# Reading a nanobody interface on a winged helix-turn-helix protein

A surface that mixes oily side chains with charged ones poses a chemical problem: a binder must cover the nonpolar parts without leaving charges or backbone groups buried and unpaired. The target here was a winged helix-turn-helix domain-containing protein from Methylicorpusculum sp., possibly just one domain of it, and the binder was a 113-residue nanobody.

Target sequence: MILFPPEFGLLEVLMLQVGRVVSKDKIAQCLSTDQKELGDNAIEVYIHRLRKRIKPYDANIRAVRGLRYMLESVAGG

Starting nanobody: DVQLQASGGGSVQAGGSLRLSCVASQNIGENYLLGWYRQVPGSQRERVALIAGKIAVYAGSVEGRFTISRDNAKNSIYLQMNNLKPEDSAVYYCRAGGDESYWGQGTQVTVSS

Computed backbone of the complex, before any changes:
């Protein structure tokens, strides 16, 4: 798939931590070195878009206790 | 520690092709981020292509021209680069990331018009 900087960077952060929980604050910190305009709403929009983009690959972004996210593969396809 | 050896760079004319290789010193797990990044002197290193599990992601600037792949039997990561352009000229770095990131030493790609 093709991604552009905000979404590409977000997915990179999650791919570095596959199967592990990443806080929204950590995502914002990793992205804000390049993007000073990112707010909580922007991250949630990018997460929503990424969920749709990765679904065909049997992968999911799980929301954990509201403010945290985890990239996971769907086992067994 | 995982050591990565990058190779396959060189000089080609615009429209040409190169295949970059990156060999790891030991088995790389399926959940590790594997990728290729590139850097032009004086600029930040940029993402070119990343793979983890079944997900492969590309920068828009390489759409339809570059393909990342892996060969677990050879502990290797590849970047097939087709229809090369002068703006693709850079040092290309491979990466294996998990809790810690490991980087290759870089391989120079030079595309002349």

Every structure and change in binding below came from computation, and none was measured. Residues are numbered sequentially along each chain, not by an antibody scheme.

In the starting model, the nanobody's CDR2 paired backbone to backbone with the target's first strand, at Met1 and Leu3. Nonpolar side chains from CDR1 and CDR2 covered a target helix bearing Phe8, Met15 and Leu16. The target's Glu12, on the same helix, was met by the binder's Tyr37, Arg47 and Arg95. A script chose the substitutions, and each variant was compared with the baseline, meaning the best design up to that point.

## The CDR2 strand and nearby charges

As a variant of the starting design, alanine 56 to isoleucine with valine 57 to alanine was predicted to be a stronger binder. Position 56 kept its backbone hydrogen bond to target Met1, and the smaller Ala57 still reached target Met1, Leu3 and Phe8. The binder's neighbouring Ile55 gained target Leu11 and Leu71. Isoleucine favours strand geometry and may have steadied this segment, although the pair did not separate the two effects. Both substitutions entered the baseline.

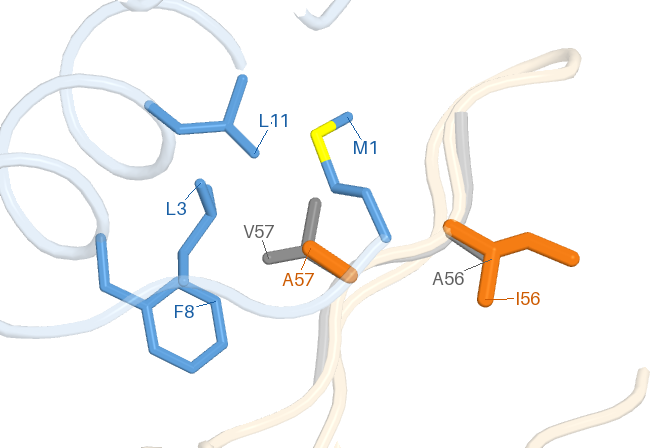
Alanine 56 to isoleucine and valine 57 to alanine, with old side chains in gray, new ones in orange, and target Met1, Leu3, Phe8 and Leu11 in blue. Dashes in these pictures mark polar contacts in a single prediction; the discussion ignores those that don't recur across predictions.

For the variant combining lysine 54 to valine and arginine 95 to glutamate, predicted affinity went down sharply, and no reliable bound arrangement emerged. Lys54 had formed a salt bridge with target Asp58, and CDR3's Arg95 another with target Glu12. Valine cannot pair with a charge, and glutamate would be expected to repel Glu12, so either could have contributed.

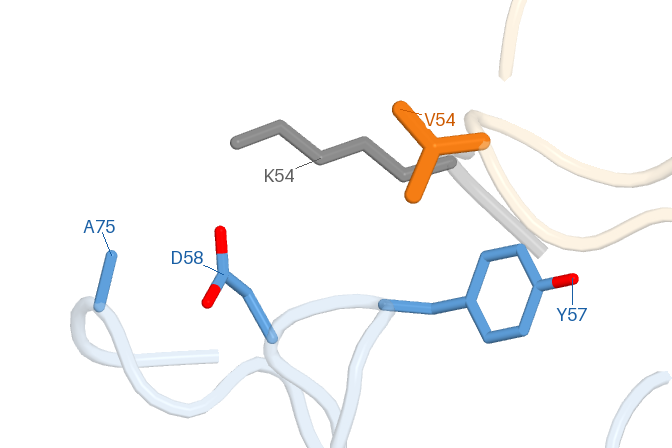
Lysine 54 to valine, with target Tyr57, Asp58 and Ala75.

With isoleucine 51 to tryptophan and lysine 54 to tyrosine in place, modelled binding fell. Position 51 only grazed target Met15 with either side chain, so the added bulk bought no new contact. Tyr54 rested against target Ala75 in place of the salt bridge to Asp58, and the binder's Leu33 lost touch with target Glu12. The baseline stood.

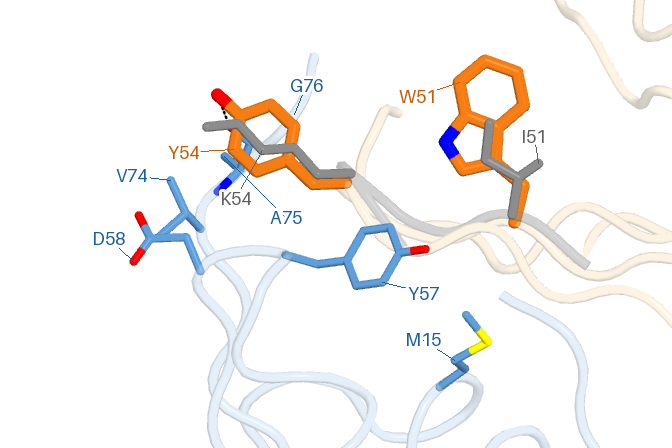
Lysine 54 to tyrosine and isoleucine 51 to tryptophan, with target Met15, Tyr57, Asp58 and Ala75.

## The helix face and the adjoining strand

The predicted outcome of asparagine 31 to tyrosine with leucine 50 to tryptophan was a much less stable complex. In CDR1, Asn31 had hydrogen-bonded to the backbone of target Gly77, whereas Tyr31 found no lasting partner. Leu50 had covered target Phe8, Glu12 and Met15; tryptophan reached Leu11 but gave up Met15. The binder's Leu33 and Ile55 also lost contacts, suggesting that the large ring disturbed a close fit.

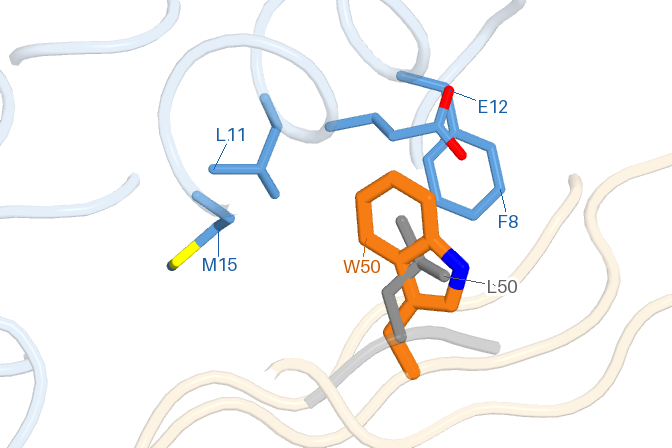
Leucine 50 to tryptophan, with target Phe8, Leu11, Glu12 and Met15.

Isoleucine 55 to valine with isoleucine 56 to valine: computed binding held steady versus the baseline. The shorter Val55 kept target Leu11, Met15 and Tyr57 but no longer reached Ala59 or Leu71. Val56 preserved the backbone bond to target Met1. Both positions apparently tolerated a smaller branched, nonpolar residue, but with no gain the isoleucines stayed.

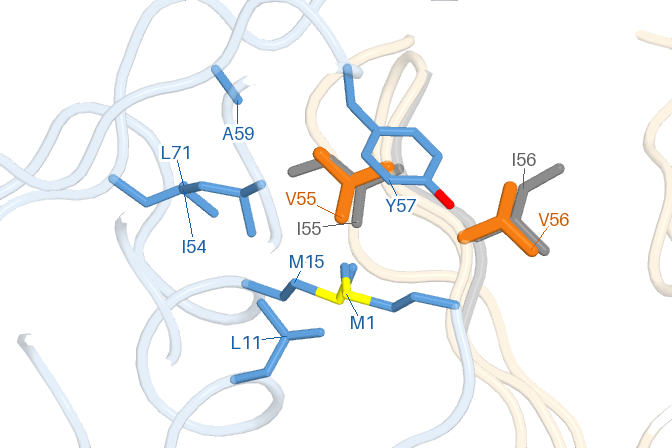
Isoleucines 55 and 56 to valine, with target Met1, Leu11, Met15, Tyr57, Ala59 and Leu71.

As a variant of the baseline, alanine 57 to valine was predicted to bind about equally well. The restored valine touched the same target residues, Met1, Leu3 and Phe8, while the binder's Ile55 lost Leu11 and Met15. Because this reversed half of the first variant at little cost, Ile56 was the likelier source of that earlier gain. Ala57 was retained.

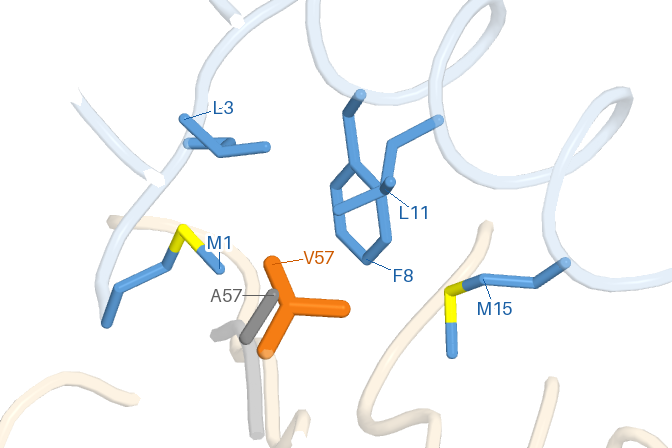
Alanine 57 to valine, with target Met1, Leu3, Phe8, Leu11 and Met15.

## CDR3 and CDR2 on either side of the helix

For the glycine 97 to lysine variant, predicted affinity dropped steeply. This CDR3 glycine had only brushed target Leu16, whereas lysine lay against it and hydrogen-bonded to its backbone. Elsewhere, however, the binder's Leu33, Ala52 and Ile55 lost target Glu12, Met15 and Leu11, respectively. A long side chain here may have shifted the nanobody on the helix, showing how a new local bond can accompany a poorer overall fit.

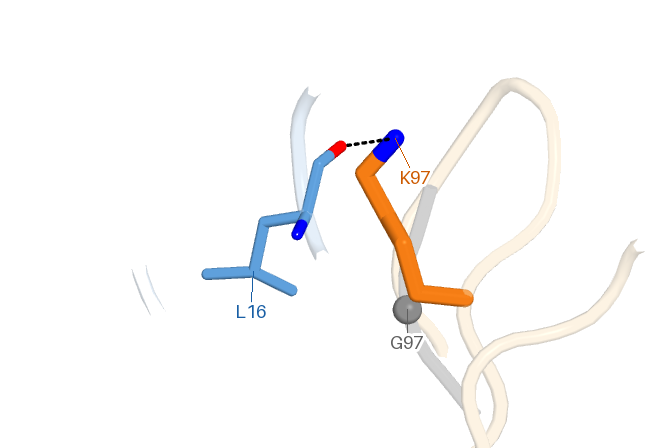
Glycine 97 to lysine, with target Leu16.

With alanine 52 to leucine and alanine 57 to aspartate in place, expected binding fell greatly, and the model could not settle on a complex. Ala52 had touched target Met15, while Ala57 had sat among target Met1, Leu3 and Phe8. Burying a carboxylate among such nonpolar groups is costly, which made aspartate a plausible cause, though this pair alone could not establish it.

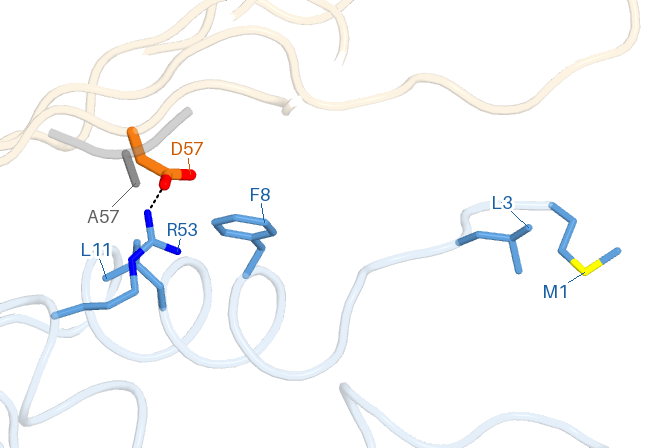
Alanine 57 to aspartate, with target Met1, Leu3, Phe8, Leu11 and Arg53.

The computed outcome of lysine 54 to tyrosine with arginine 95 to tyrosine was severe destabilization, again without a dependable bound structure. The substitutions removed the positive partners of target Asp58 and Glu12. Tyr54 had been less damaging alongside Trp51, so suspicion fell on losing Arg95, which had also leaned against target Leu16. That remained an inference, since Arg95 was never changed alone.

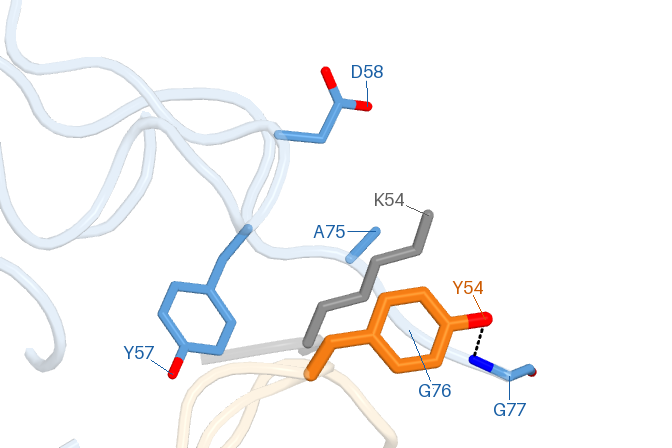
Lysine 54 to tyrosine, with target Tyr57, Asp58, Ala75, Gly76 and Gly77.

## CDR1 and the strand pairing

Leucine 33 to valine with isoleucine 56 to proline: predicted binding deteriorated badly. The shorter Val33 kept target Met15 and Leu16 but lost Glu12. Pro56 touched target Tyr57, and the backbone bond to Met1 disappeared. Proline has no amide hydrogen and fits poorly in a paired strand, so it probably disrupted this edge, although the valine may have added to the loss.

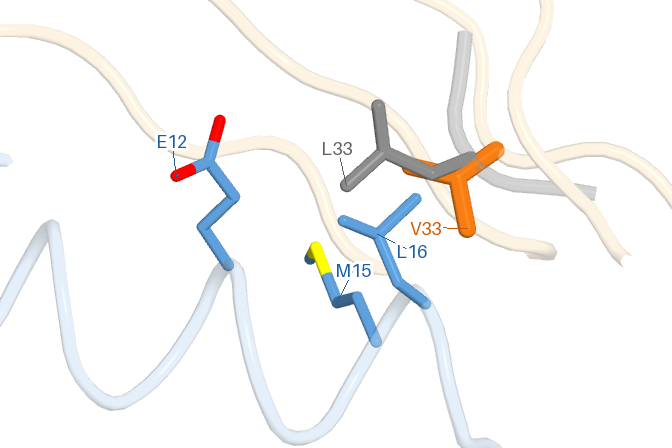
Leucine 33 to valine, with target Glu12, Met15 and Leu16.

As a variant of the baseline, lysine 54 to arginine with isoleucine 56 to phenylalanine was an equally effective binder in the model. Arg54 maintained the salt bridge to target Asp58, and Phe56 maintained the backbone bond to target Met1. Nearby nonpolar contacts were reshuffled, with both gains and losses. Preserving charge and strand pairing seemed to be enough, and neither substitution was adopted.

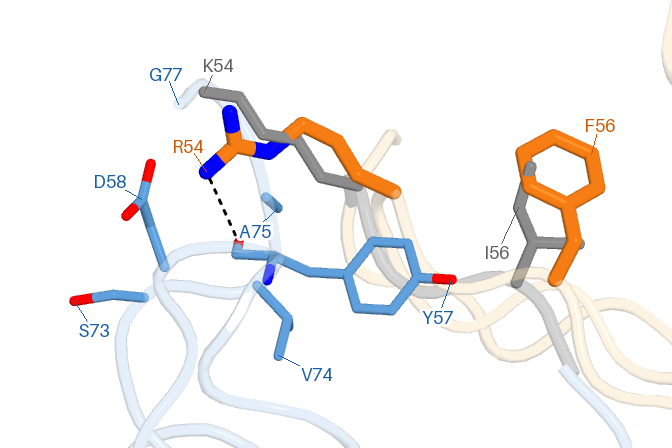
Lysine 54 to arginine and isoleucine 56 to phenylalanine, with target Tyr57, Asp58, Ser73 and Ala75.

For leucine 33 to glutamine with leucine 50 to proline, predicted affinity went down. Both leucines had flanked target Glu12, and neither replacement touched it. Gln33 still met target Met15 and Leu16, and Pro50 still met Phe8 and Met15, but the binder's Ala57 lost target Leu3. A polar amide and a short, rigid ring probably covered the helix less well than the leucines had.

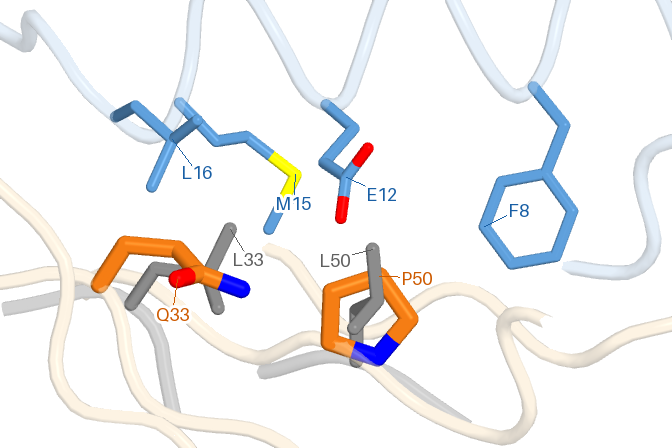
Leucine 50 to proline and leucine 33 to glutamine, with target Phe8, Glu12, Met15 and Leu16.

With asparagine 31 to glycine in place, modelled binding stayed level, and the baseline was kept. The hydrogen bond to target Gly77 vanished, leaving only faint contact with target Met15 and Val18. A bond to the very end of a chain, which is often mobile, may be worth little. The earlier loss with Tyr31 and Trp50 therefore probably reflected added bulk more than the missing asparagine.

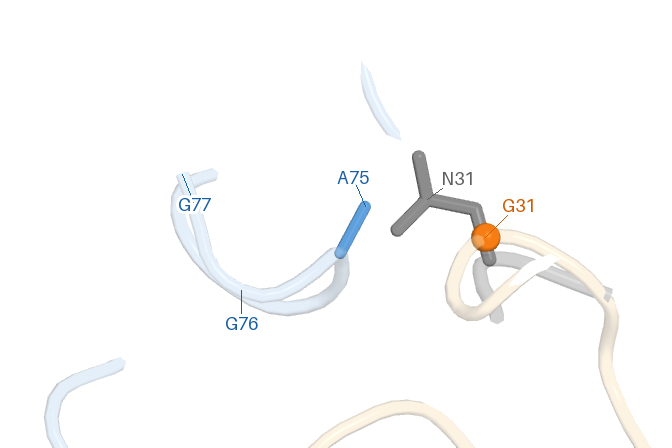
Asparagine 31 to glycine, with target Ala75, Gly76 and Gly77.

The predicted outcome of alanine 57 to phenylalanine with glycine 98 to tryptophan was a greatly destabilized complex, with no trustworthy placement of the nanobody. Ala57 had fitted against target Met1, Leu3 and Phe8, and CDR3's Gly98 had just skimmed target Leu16. Either aromatic ring might have been too large for its space, and their effects could not be separated.

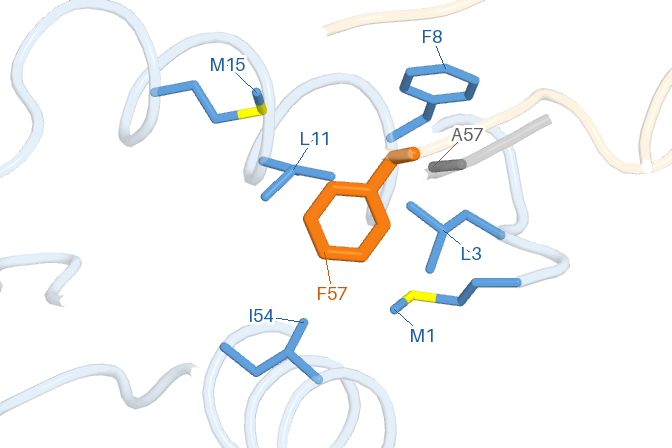
Alanine 57 to phenylalanine, with target Met1, Leu3, Phe8, Leu11, Met15 and Ile54.

## The CDR2 turn and the target's C-terminal segment

Leucine 33 to methionine with glycine 53 to arginine: predicted binding improved over the baseline. Flexible, nonpolar Met33 kept contact with target Glu12, Met15 and Leu16. Gly53 had lacked a consistent partner, whereas Arg53 lay against target Val18 and Ser73 and hydrogen-bonded to the Ser73 backbone. This added coverage may have helped, though neither substitution was tested alone. The gain came even as the binder's Lys54 lost its salt bridge and Ile55 lost target Leu11 and Tyr57. Both substitutions were carried forward.

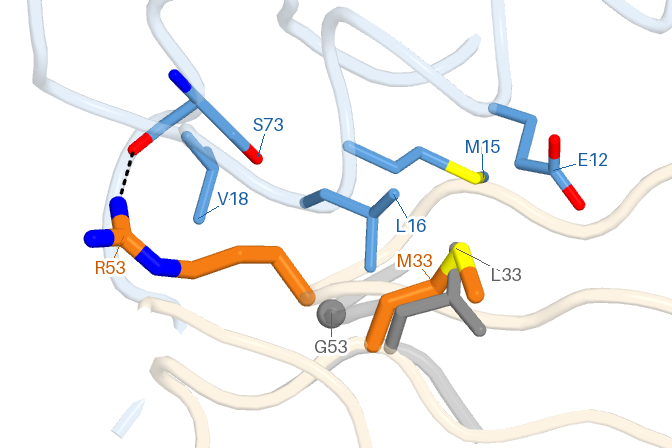
Leucine 33 to methionine and glycine 53 to arginine, with target Glu12, Met15, Leu16, Val18 and Ser73.

As a variant of this new baseline, alanine 52 to leucine was predicted to be a stronger binder and was kept. Leucine held on to target Met15 and extended to Val18, taking over that contact from the binder's Arg53. The salt bridge from Lys54 to target Asp58 also returned. Leucine probably filled a nonpolar space that alanine had left open. Its success, albeit on a different background, pointed further toward Asp57 as the trouble in their earlier pairing.

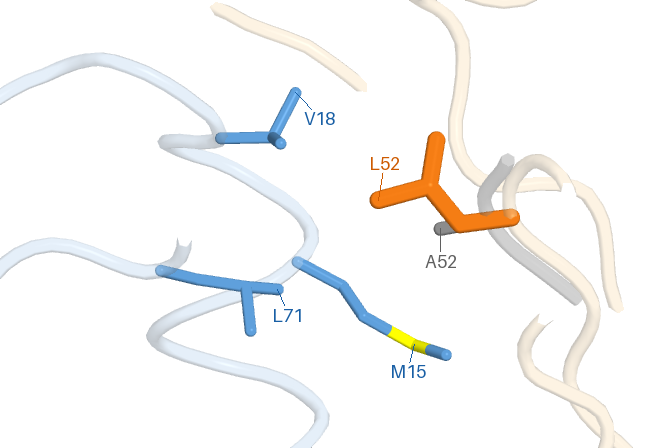
Alanine 52 to leucine, with target Met15, Val18 and Leu71.

For the arginine 53 to tyrosine variant, predicted affinity stayed about the same. Tyrosine gave up the hydrogen bond to target Ser73 but lay against both Ser73 and Val18. Farther away, the binder's Arg47 lost a salt bridge to target Asp34. Neither the charge nor the hydrogen bond at position 53 appeared essential, and arginine remained in the baseline.

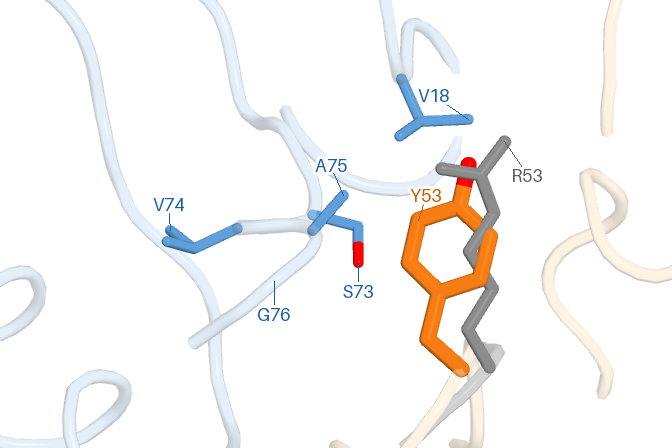
Arginine 53 to tyrosine, with target Val18, Ser73, Val74, Ala75 and Gly76.

With isoleucine 55 to tyrosine and aspartate 99 to glutamate in place, computed binding fell a long way. In CDR3, Glu99 preserved the salt bridge to target Arg20. Ile55 had nestled among target Leu11, Met15, Ala59 and Leu71, but tyrosine retained only Ala59, and the binder's Arg53 came away from target Ser73. The contacts implicated a ring too large for this hollow, although the glutamate was not ruled out.

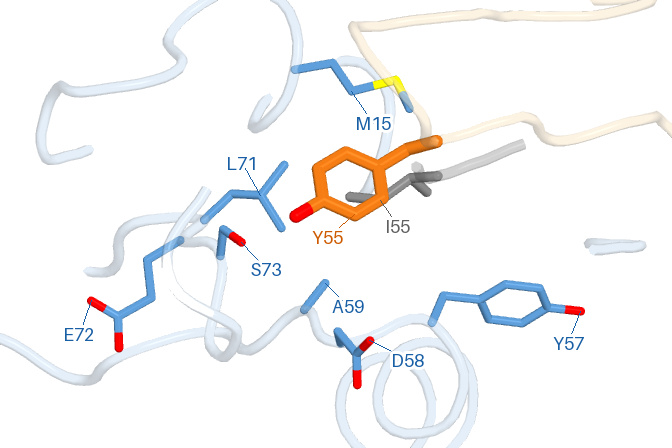
Isoleucine 55 to tyrosine, with target Met15, Tyr57, Ala59, Leu71 and Ser73.

The modelled outcome of glutamate 30 to aspartate with arginine 53 to leucine was essentially unchanged stability. CDR1's Glu30 had touched target Ala75 and hydrogen-bonded to the Gly76 backbone, while the shorter aspartate held no regular contact. Leu53 made only glancing contact with target Ser73. These peripheral hydrogen bonds again seemed dispensable, and neither substitution was kept.

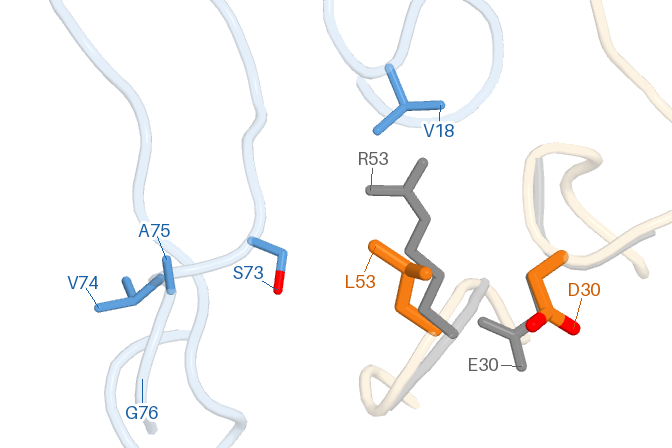
Arginine 53 to leucine and glutamate 30 to aspartate, with target Val18, Ser73, Ala75 and Gly76.

## What the target asks of a binder

The best design overall carried Met33, Leu52, Arg53, Ile56 and Ala57. It was predicted to bind far better than the starting nanobody, and its interface was modelled with confidence.

Final nanobody: DVQLQASGGGSVQAGGSLRLSCVASQNIGENYMLGWYRQVPGSQRERVALILRKIIAYAGSVEGRFTISRDNAKNSIYLQMNNLKPEDSAVYYCRAGGDESYWGQGTQVTVSS

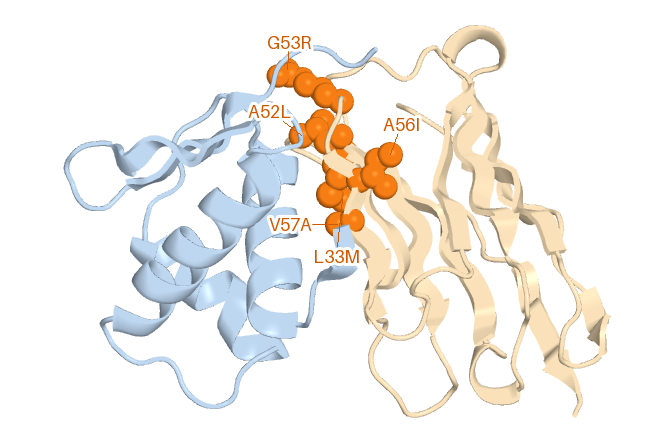
The final complex, with the target in pale blue, the binder in pale orange and side chains that differ from the start as orange spheres.

The predictions favoured well-fitted nonpolar side chains over the target's helix and the strands beside it: methionine or leucine at binder position 33, leucine at 50 and 52, isoleucine or valine at 55, and alanine or valine at 57. They also favoured intact backbone pairing from binder positions 56 and 58 to target Met1 and Leu3, with isoleucine, valine or phenylalanine acceptable at 56.

Among the polar groups, the favoured designs kept Tyr37, Arg47 and Arg95 around target Glu12, and Asp99 opposite target Arg20, although none was tested in isolation. Lysine or arginine suited binder position 54, near target Asp58. Positions 30, 31 and 53, near the target's C-terminal segment, were more forgiving.

The predictions argued against lysine at binder position 97. With the caution due to paired substitutions, they also argued against proline at 50 or 56, a negative charge at 57, replacing Arg95, and large aromatic rings at 50, 55, 57 or 98.